# Reading a nanobody interface with a probable zinc-binding domain-containing protein

The target, a probable zinc-binding domain-containing protein (possibly one domain of it): MSTGGHSVSYQDKTIKCRDCGQDFVFSASEQQFFAEKGFTNEPKRCPTCRRAKRDSTSSAQGNQRTW

The starting binder, a 123-residue nanobody: QVQLVESGGGLVQAGGSLRLSCAASGSISSDNTMGWYRQAPGKERELVAAITSSDLEIYADSVKGRFTISRDNAKNTVYLQMNSLKPEDTAVYYCNFRAFSYASGRLLSRDYWGKGTPVTVSS

Modelled complex:
Amino acid sequence: MSTGGHSVSYQDKTIKCRDCGQDFVFSASEQQFFAEKGFTNEPKRCPTCRRAKRDSTSSAQGNQRTW
Amino acid sequence: QVQLVESGGGLVQAGGSLRLSCAASGSISSDNTMGWYRQAPGKERELVAAITSSDLEIYADSVKGRFTISRDNAKNTVYLQMNSLKPEDTAVYYCNFRAFSYASGRLLSRDYWGKGTPVTVSS
């Protein structure tokens, strides 16, 4: 069992996109940045669907932009 | 190795809007996060908003719903649309580029900063 805390090395994490169902990566660099800034939420959409939602202009359904 | 050029700051009345731009040039790594920080006199620099290379957006609670960050990867440029501005938003706004890389199996990061662009919101 490793020691807890800041010494945890981040590794890419695979997440299932809520829109298209494809796996995408929440990268080690993104995880480190989130932890540094105190954000605990993980992304729910893959980059492709994330961008498509922004481009579609019908994204008014989501008031929280990119979450 | 990364140079940042900010623009778009200035003086605006409360309730007004401004759009900040920051163009990055030089050795642009593909794994990066760009963002905006601000610093008012006598206060510490604080995160305002950031956007990752995969278009994940992060906002400080104080600006959620009012500010929107976006990026144009073809131009290596980040934008901050600031709406419904308040006097409390008065600060120098700094563009940040954080480059990530691996060395010896470890994830490393380096920050590059712009010179800052002043924003003043009058009541």

The site is mostly helical. Target Phe33, Phe34, Phe39 and Pro43 offer nonpolar surface, Ser29, Glu30, Glu36 and Lys37 offer polar partners, and Arg50, Arg51 and Arg54 form a positively charged stretch. The nanobody meets the site with its framework and its binding loops, CDR1, CDR2 and CDR3. Numbering is sequential along each chain and follows no antibody scheme.

Every structure and outcome here is a computed prediction, with no laboratory measurement behind it. Each round makes replacements in the binder, starting from the best design so far, and is judged against that design.

## Round 1: Ser53→Ile, Leu56→Met, Glu57→Gly

Is the nanobody predicted to bind better with these CDR2 replacements?

Result: No, about the same, so the starting design stays.

Flexible, nonpolar Met56 keeps leucine's contacts with target Phe26, Phe34, Pro43 and Arg50, but leaves Glu30. Gly57 gives up a salt bridge to target Arg54, and Ile53 finds no lasting partner. The binder shifts, bringing its Ile58 against target Lys37, which may offset the losses.

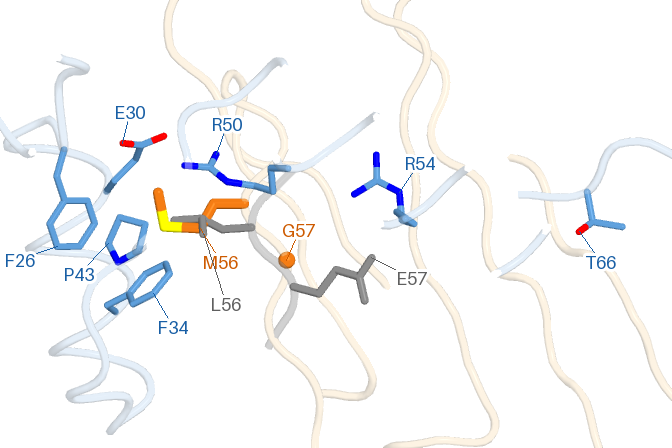
Leu56→Met and Glu57→Gly, with old side chains in gray, new in orange, and target residues including Phe34 and Arg54 in blue. The close-ups each come from a single predicted structure, whose polar contacts are dashed; some don't hold up in repeat predictions, and the text doesn't count them.

## Round 2: Ser53→Gly, Leu56→Thr, Tyr102→Leu

Do these replacements weaken predicted binding?

Result: Yes, they do, and they are dropped.

The variant cannot be placed reliably on the target. Binder Ser53 and CDR3's Tyr102 only graze the site, whereas Leu56 nestles against target Phe26, Phe34 and Pro43. Smaller, more polar threonine is therefore a plausible culprit, though it is not tested alone.

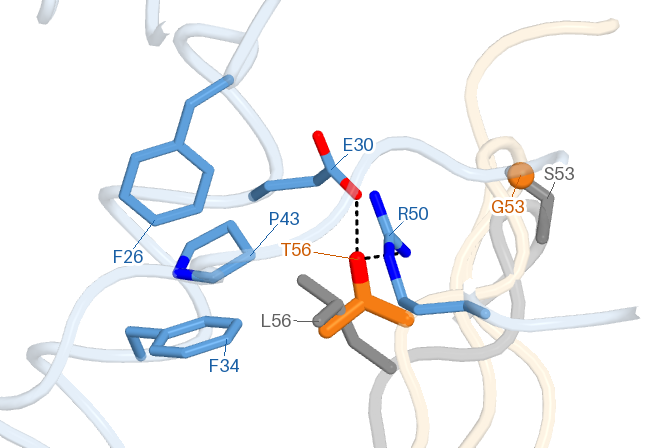
Leu56→Thr and Ser53→Gly, with target Phe26, Phe34 and Arg50.

## Round 3: Asp31→Ala, Asp55→Ser, Leu56→Lys

What is your verdict: tighter, looser or the same predicted binding?

Result: Far looser.

No dependable arrangement emerges, leaving only the old contacts as a guide. Alanine cannot make the side-chain hydrogen bond from CDR1's Asp31 to target Ser29, and serine cannot make Asp55's salt bridges to target Arg51 and Arg54. Lys56 also brings charge to a largely nonpolar spot.

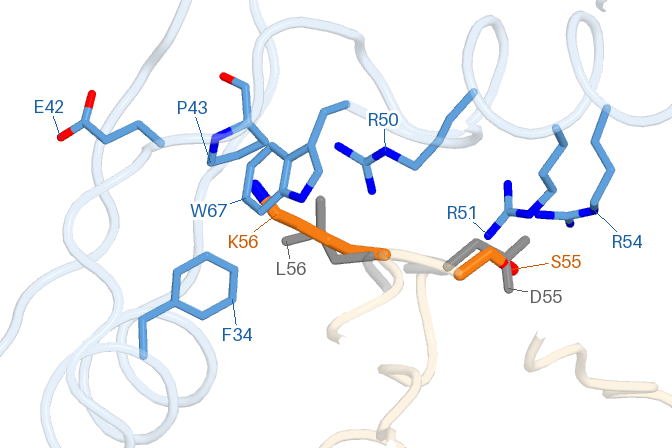
Leu56→Lys and Asp55→Ser overlaid on the earlier design's pose, with target Phe34, Arg51 and Arg54.

## Round 4: Asp55→Pro, Leu56→Glu, Arg98→Ile, Leu107→Asp

May I ask whether this set is bad news for predicted binding?

Result: Yes, very bad news.

The binder's placement is uncertain. The set removes the charges that pair binder Asp55 with the target's arginines and CDR3's Arg98 with target Glu36. It also turns interface leucines into acids, including Leu107 beside target Ala28, Ser29 and Gln32. Any of these could contribute.

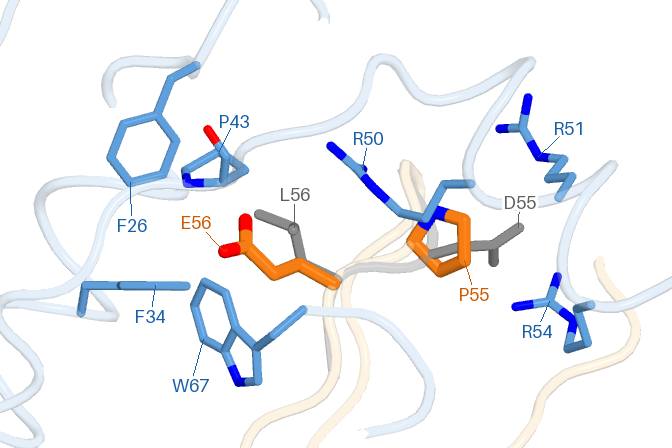
Leu56→Glu and Asp55→Pro overlaid on the earlier design's pose, with target Phe34, Arg50 and Arg51.

## Round 5: Asp55→Leu, Leu56→Asp, Ile58→Val

Should we expect better binding from this version of CDR2?

Result: No, it is predicted to be worse.

There is no trustworthy structure to inspect. Exchanging aspartate and leucine preserves composition, but probably puts a greasy group by the target's arginines and a charge by its aromatic rings. Valine also offers less surface than Ile58 to target Phe33, Phe34 and Phe39.

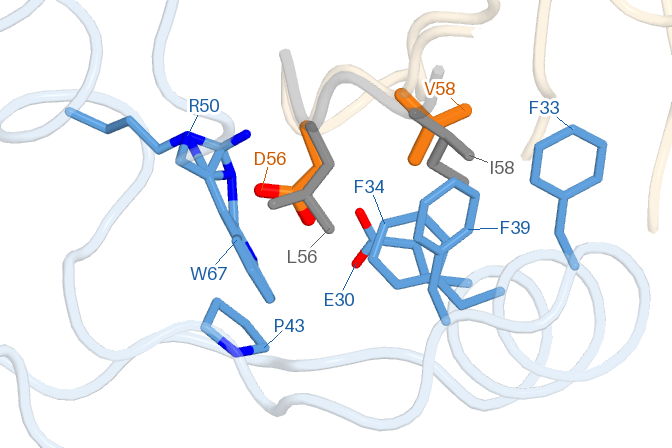
Leu56→Asp and Ile58→Val, with target Phe33, Phe34 and Phe39.

## Round 6: Thr33→Asp

Does this CDR1 replacement weaken modelled binding?

Result: Yes, it does. The starting design still stands.

Binder Thr33 rests against target Phe33. The variant has no reliable placement, but an aromatic face likely compensates aspartate poorly for the water it would have to shed.

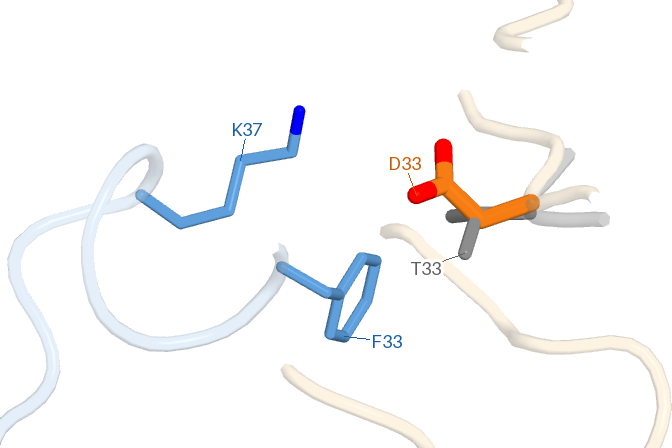
Thr33→Asp, with target Phe33 and Lys37.

## Round 7: Thr33→Val, Leu56→Ile, Glu57→Asn, Ile58→Leu

Is predicted binding tighter, looser or the same with this set?

Result: Tighter. All four replacements carry forward.

Val33 meets target Phe33 with a methyl in place of threonine's hydroxyl. Ile56 keeps leucine's partners except target Glu30, and Leu58 still lies against target Phe33, Phe34 and Phe39. Asn57 loses the salt bridge to target Arg54, while binder Asp55 gains a backbone hydrogen bond to it. A closer nonpolar fit may be responsible, but no replacement can claim the credit alone.

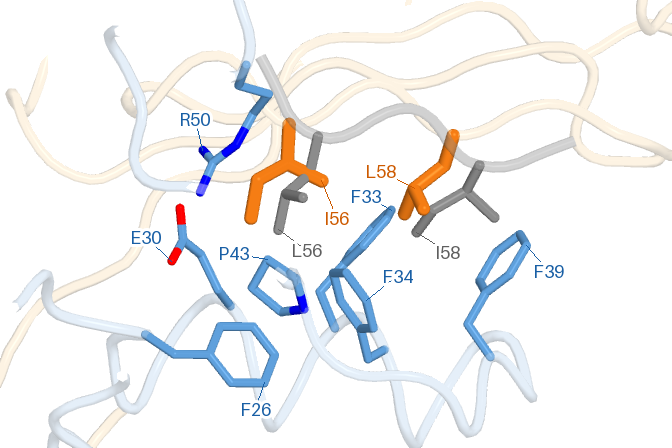
Leu56→Ile and Ile58→Leu, with target Phe33, Phe34, Phe39 and Pro43.

## Round 8: Asn32→His

Would you say this CDR1 replacement is bad news for predicted binding?

Result: No, it is good news, and His32 is kept.

Neither residue touches the target steadily, and binder Asp55 even loses its salt bridge to target Arg54. The contacts do not explain the gain.

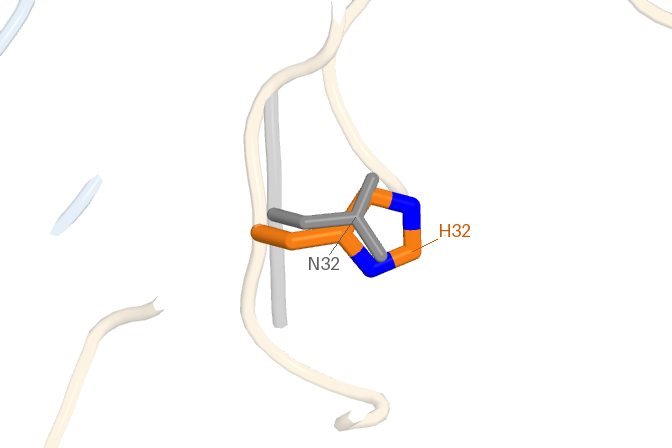
Asn32→His, with no target residue close enough to draw.

## Round 9: Asp31→Leu, Phe100→Leu, Leu107→Phe

Is the binder predicted to hold the target better with these replacements?

Result: No, far worse.

Leu31 trades a hydrogen bond to target Ser29 for contact with charged Glu30, an unpromising partner for leucine. In CDR3, Leu100 still meets target Ser29, and bulkier Phe107 additionally reaches target Tyr10. The binder shifts, losing Asp55's and Asn57's links to target Arg54, although Asp55 gains a backbone hydrogen bond to target Arg50. The new contacts may come at the expense of overall fit.

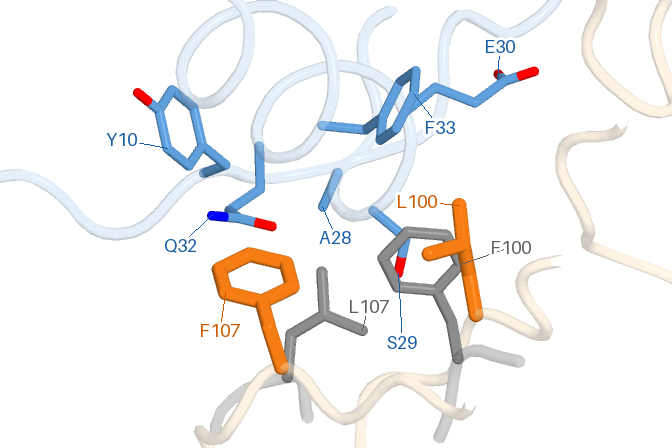
Leu107→Phe and Phe100→Leu, with target Tyr10, Ser29 and Gln32.

## Round 10: Tyr59→Gly, Phe100→Leu, Tyr102→Leu

Does replacing these aromatic residues weaken computed binding?

Result: Yes, greatly.

Binder Tyr59 and Tyr102 only brush target Phe39 and Ala28, respectively, while Phe100 leans on target Ser29. Those modest contacts hardly explain the drop, and the variant's position is unresolved. The rings may support loop shape, and glycine may loosen CDR2.

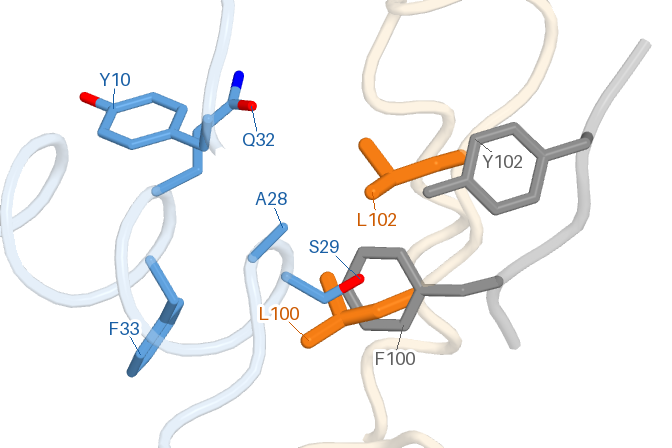
Phe100→Leu and Tyr102→Leu, with target Ala28, Ser29 and Phe33.

## Round 11: Ser54→Thr, Asn57→Asp, Arg110→Leu

Which would you expect: tighter, looser or unchanged binding?

Result: Tighter, by prediction. This becomes the best design so far.

Thr54 keeps serine's hydrogen bond to target Glu30 and backbone hydrogen bond to Arg50, and bonds further with that arginine. Asp57 forms a salt bridge with target Arg54 and a backbone hydrogen bond to Trp67. CDR3 position 110 has no steady contact before or after, and binder Ile56 leaves target Phe26. The richer polar network plausibly explains the gain, though the replacements are not separated.

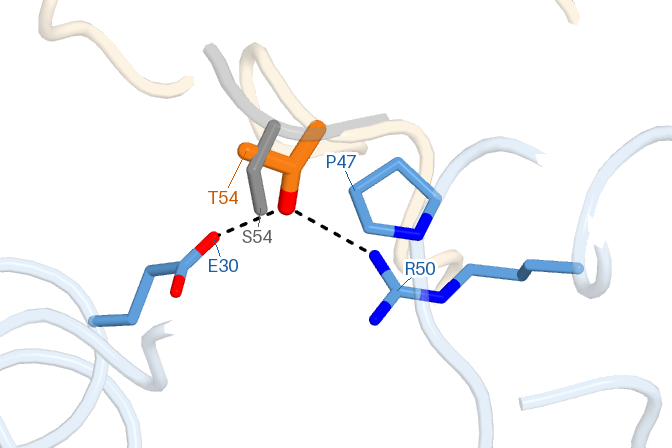
Ser54→Thr, with target Glu30, Pro47 and Arg50.

## Round 12: Leu58→Lys

If I may ask, is lysine here bad news for modelled binding?

Result: Yes, very bad news.

Leu58 sits among target Phe33, Phe34, Phe39 and Trp67. Lysine hydrogen-bonds to the backbone of target Asn41 but abandons Phe33 and Trp67. Binder Ile56 and Asp57 also lose target Trp67, and binder Arg98 loses target Phe33. The new bond seems poor payment for the disrupted aromatic contacts.

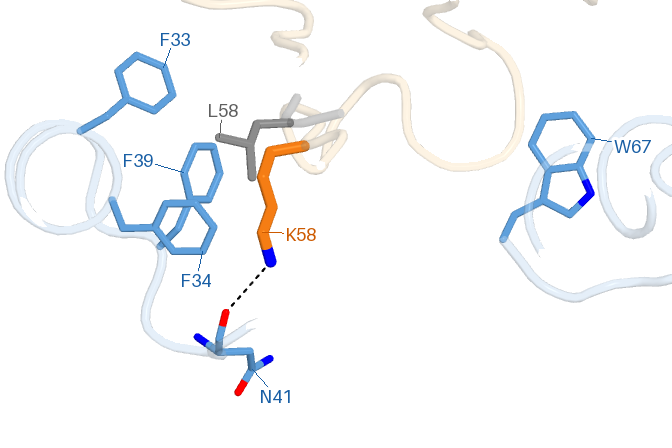
Leu58→Lys, with target Phe33, Phe34, Phe39, Asn41 and Trp67.

## Round 13: Phe100→Gln

Does predicted binding improve with glutamine in CDR3?

Result: No, it gets worse.

Gln100 stays against target Ser29 and adds a hydrogen bond to its backbone, while binder Lys64 meets target Gln64. However, binder Thr52 loses its hydrogen bond and packing with target Glu30. That loss, or the missing ring, may outweigh the additions.

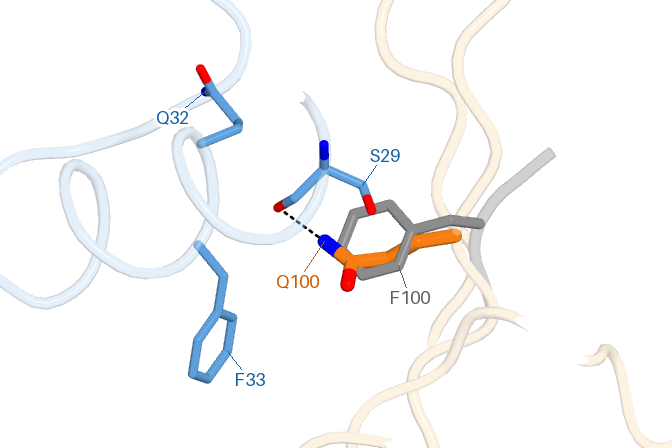
Phe100→Gln, with target Ser29, Gln32 and Phe33.

## Round 14: Ile56→Lys

Is this replacement expected to weaken binding?

Result: Yes, by a large margin.

Ile56 touches target Phe34, Pro43, Arg50 and Trp67, whereas lysine retains only Phe34 and Arg50. Binder Asp57 and Leu58 lose target Trp67 too. A positive charge probably sits badly between nonpolar rings and an arginine, and unlike round 3, this round isolates the replacement.

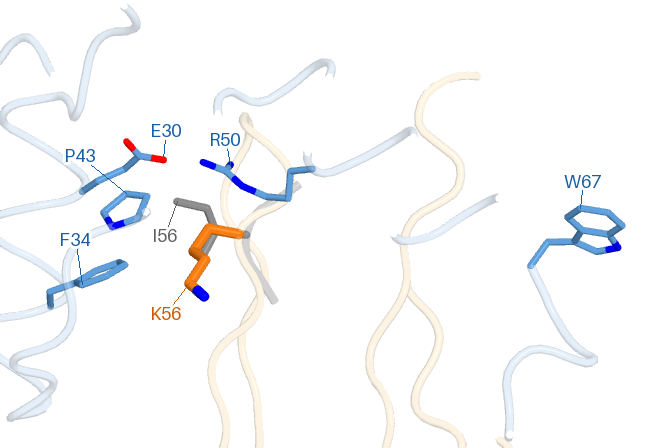
Ile56→Lys, with target Phe34, Pro43, Arg50 and Trp67.

## Round 15: Asp55→Arg, Tyr59→Asn, Arg98→Asn, Phe100→Leu

How do you call the predicted binding: tighter, looser or the same?

Result: Much looser.

Arg55 touches target Pro47 instead of pairing with Arg51, and Asn98 loses the salt bridge to target Glu36. Position 59 stays peripheral. As the binder shifts, its Tyr37 leaves target Lys37 and its Ala50 leaves target Phe33. New contacts, including Leu100 with target Phe33 and an Asp57 salt bridge to target Arg50, apparently cannot compensate.

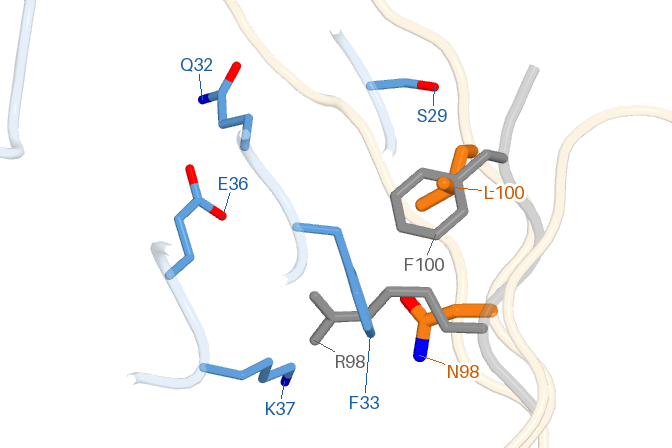
Phe100→Leu and Arg98→Asn, with target Ser29, Phe33, Glu36 and Lys37.

## Round 16: Thr54→Gly, Asp57→Gly, Tyr59→Arg

Might these CDR2 replacements be bad news for predicted binding?

Result: Yes, the setback is large.

Gly54 loses the hydrogen bonds to target Glu30 and Arg50, and Gly57 loses the links to target Arg54 and Trp67. Arg59, like tyrosine, merely skims target Phe39. Stripping the polar network while making the loop more flexible is a likely cause.

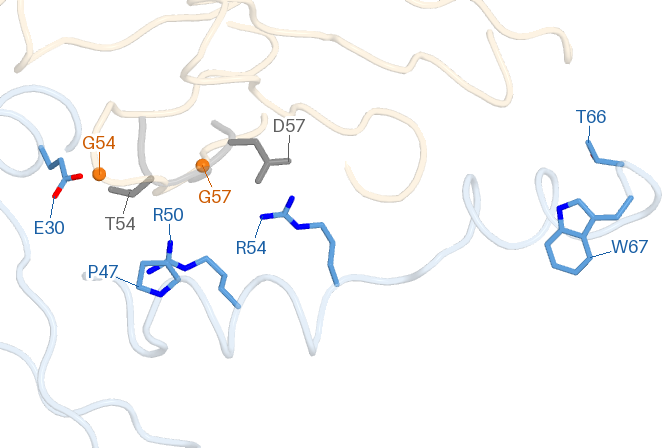
Thr54→Gly and Asp57→Gly, with target Glu30, Arg50, Arg54 and Trp67.

## Round 17: Ile56→Leu

Is the nanobody predicted to bind better with its original leucine restored?

Result: No, far worse, so Ile56 stays.

Leucine keeps all of isoleucine's partners and adds target Phe26, while the binder's framework Leu47 loses target Phe39. These contacts do not readily explain so large a drop. Isoleucine's branching near the backbone may better suit the loop as it now stands.

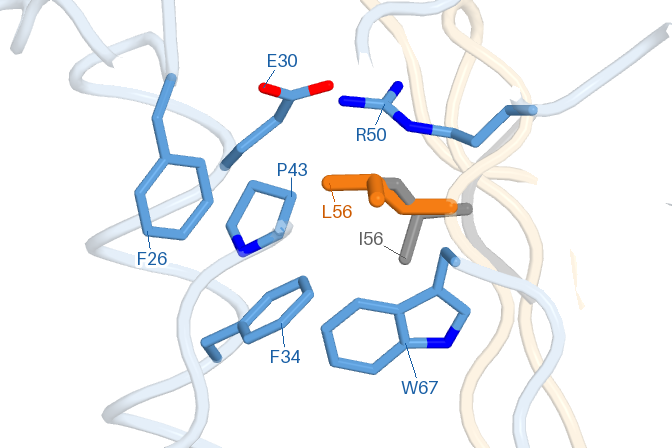
Ile56→Leu, with target Phe26, Phe34, Pro43 and Trp67.

## What this target wants from a binder

The best design overall comes from round 11 and is predicted to bind far better than the start, with a confidently modelled interface. Its net replacements are Asn32→His, Thr33→Val, Ser54→Thr, Leu56→Ile, Glu57→Asp, Ile58→Leu and Arg110→Leu.

Its sequence: QVQLVESGGGLVQAGGSLRLSCAASGSISSDHVMGWYRQAPGKERELVAAITSTDIDLYADSVKGRFTISRDNAKNTVYLQMNSLKPEDTAVYYCNFRAFSYASGRLLSLDYWGKGTPVTVSS

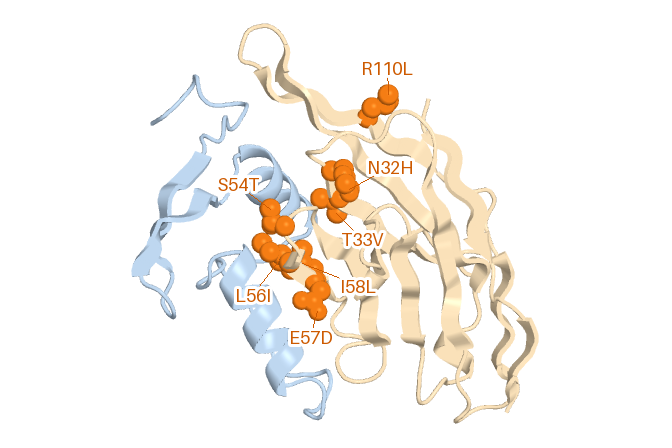
The whole final complex, with the target pale blue, the binder pale orange and side chains that differ from the start as orange spheres.

The predictions favor a nonpolar center: binder Val33 against target Phe33, Ile56 against target Phe34, Pro43 and Trp67, and Leu58 among the target's aromatic rings. Shape appears to matter too, since even leucine cannot stand in for Ile56 in the final design.

Around that center, they favor matched polar partners. Binder Thr52 and Thr54 hydrogen-bond to target Glu30, with Thr54 also reaching target Arg50, while acidic Asp55 and Asp57 pair with target Arg51 and Arg54. The design also retains binder Asp31 and Phe100 at target Ser29, binder Leu107 nearby, binder Tyr37 at target Lys37 and binder Arg98 at target Glu36. Binder His32 is favored for reasons the contacts do not reveal.

The predictions argue against aspartate at binder position 33, lysine at 56 or 58, and glutamine at 100. Sets that remove Asp55 or put glycine at both 54 and 57 also fare poorly, though the blame cannot be divided. Above all, they disfavor gaining a new contact at the cost of CDR2's existing packing and hydrogen bonds.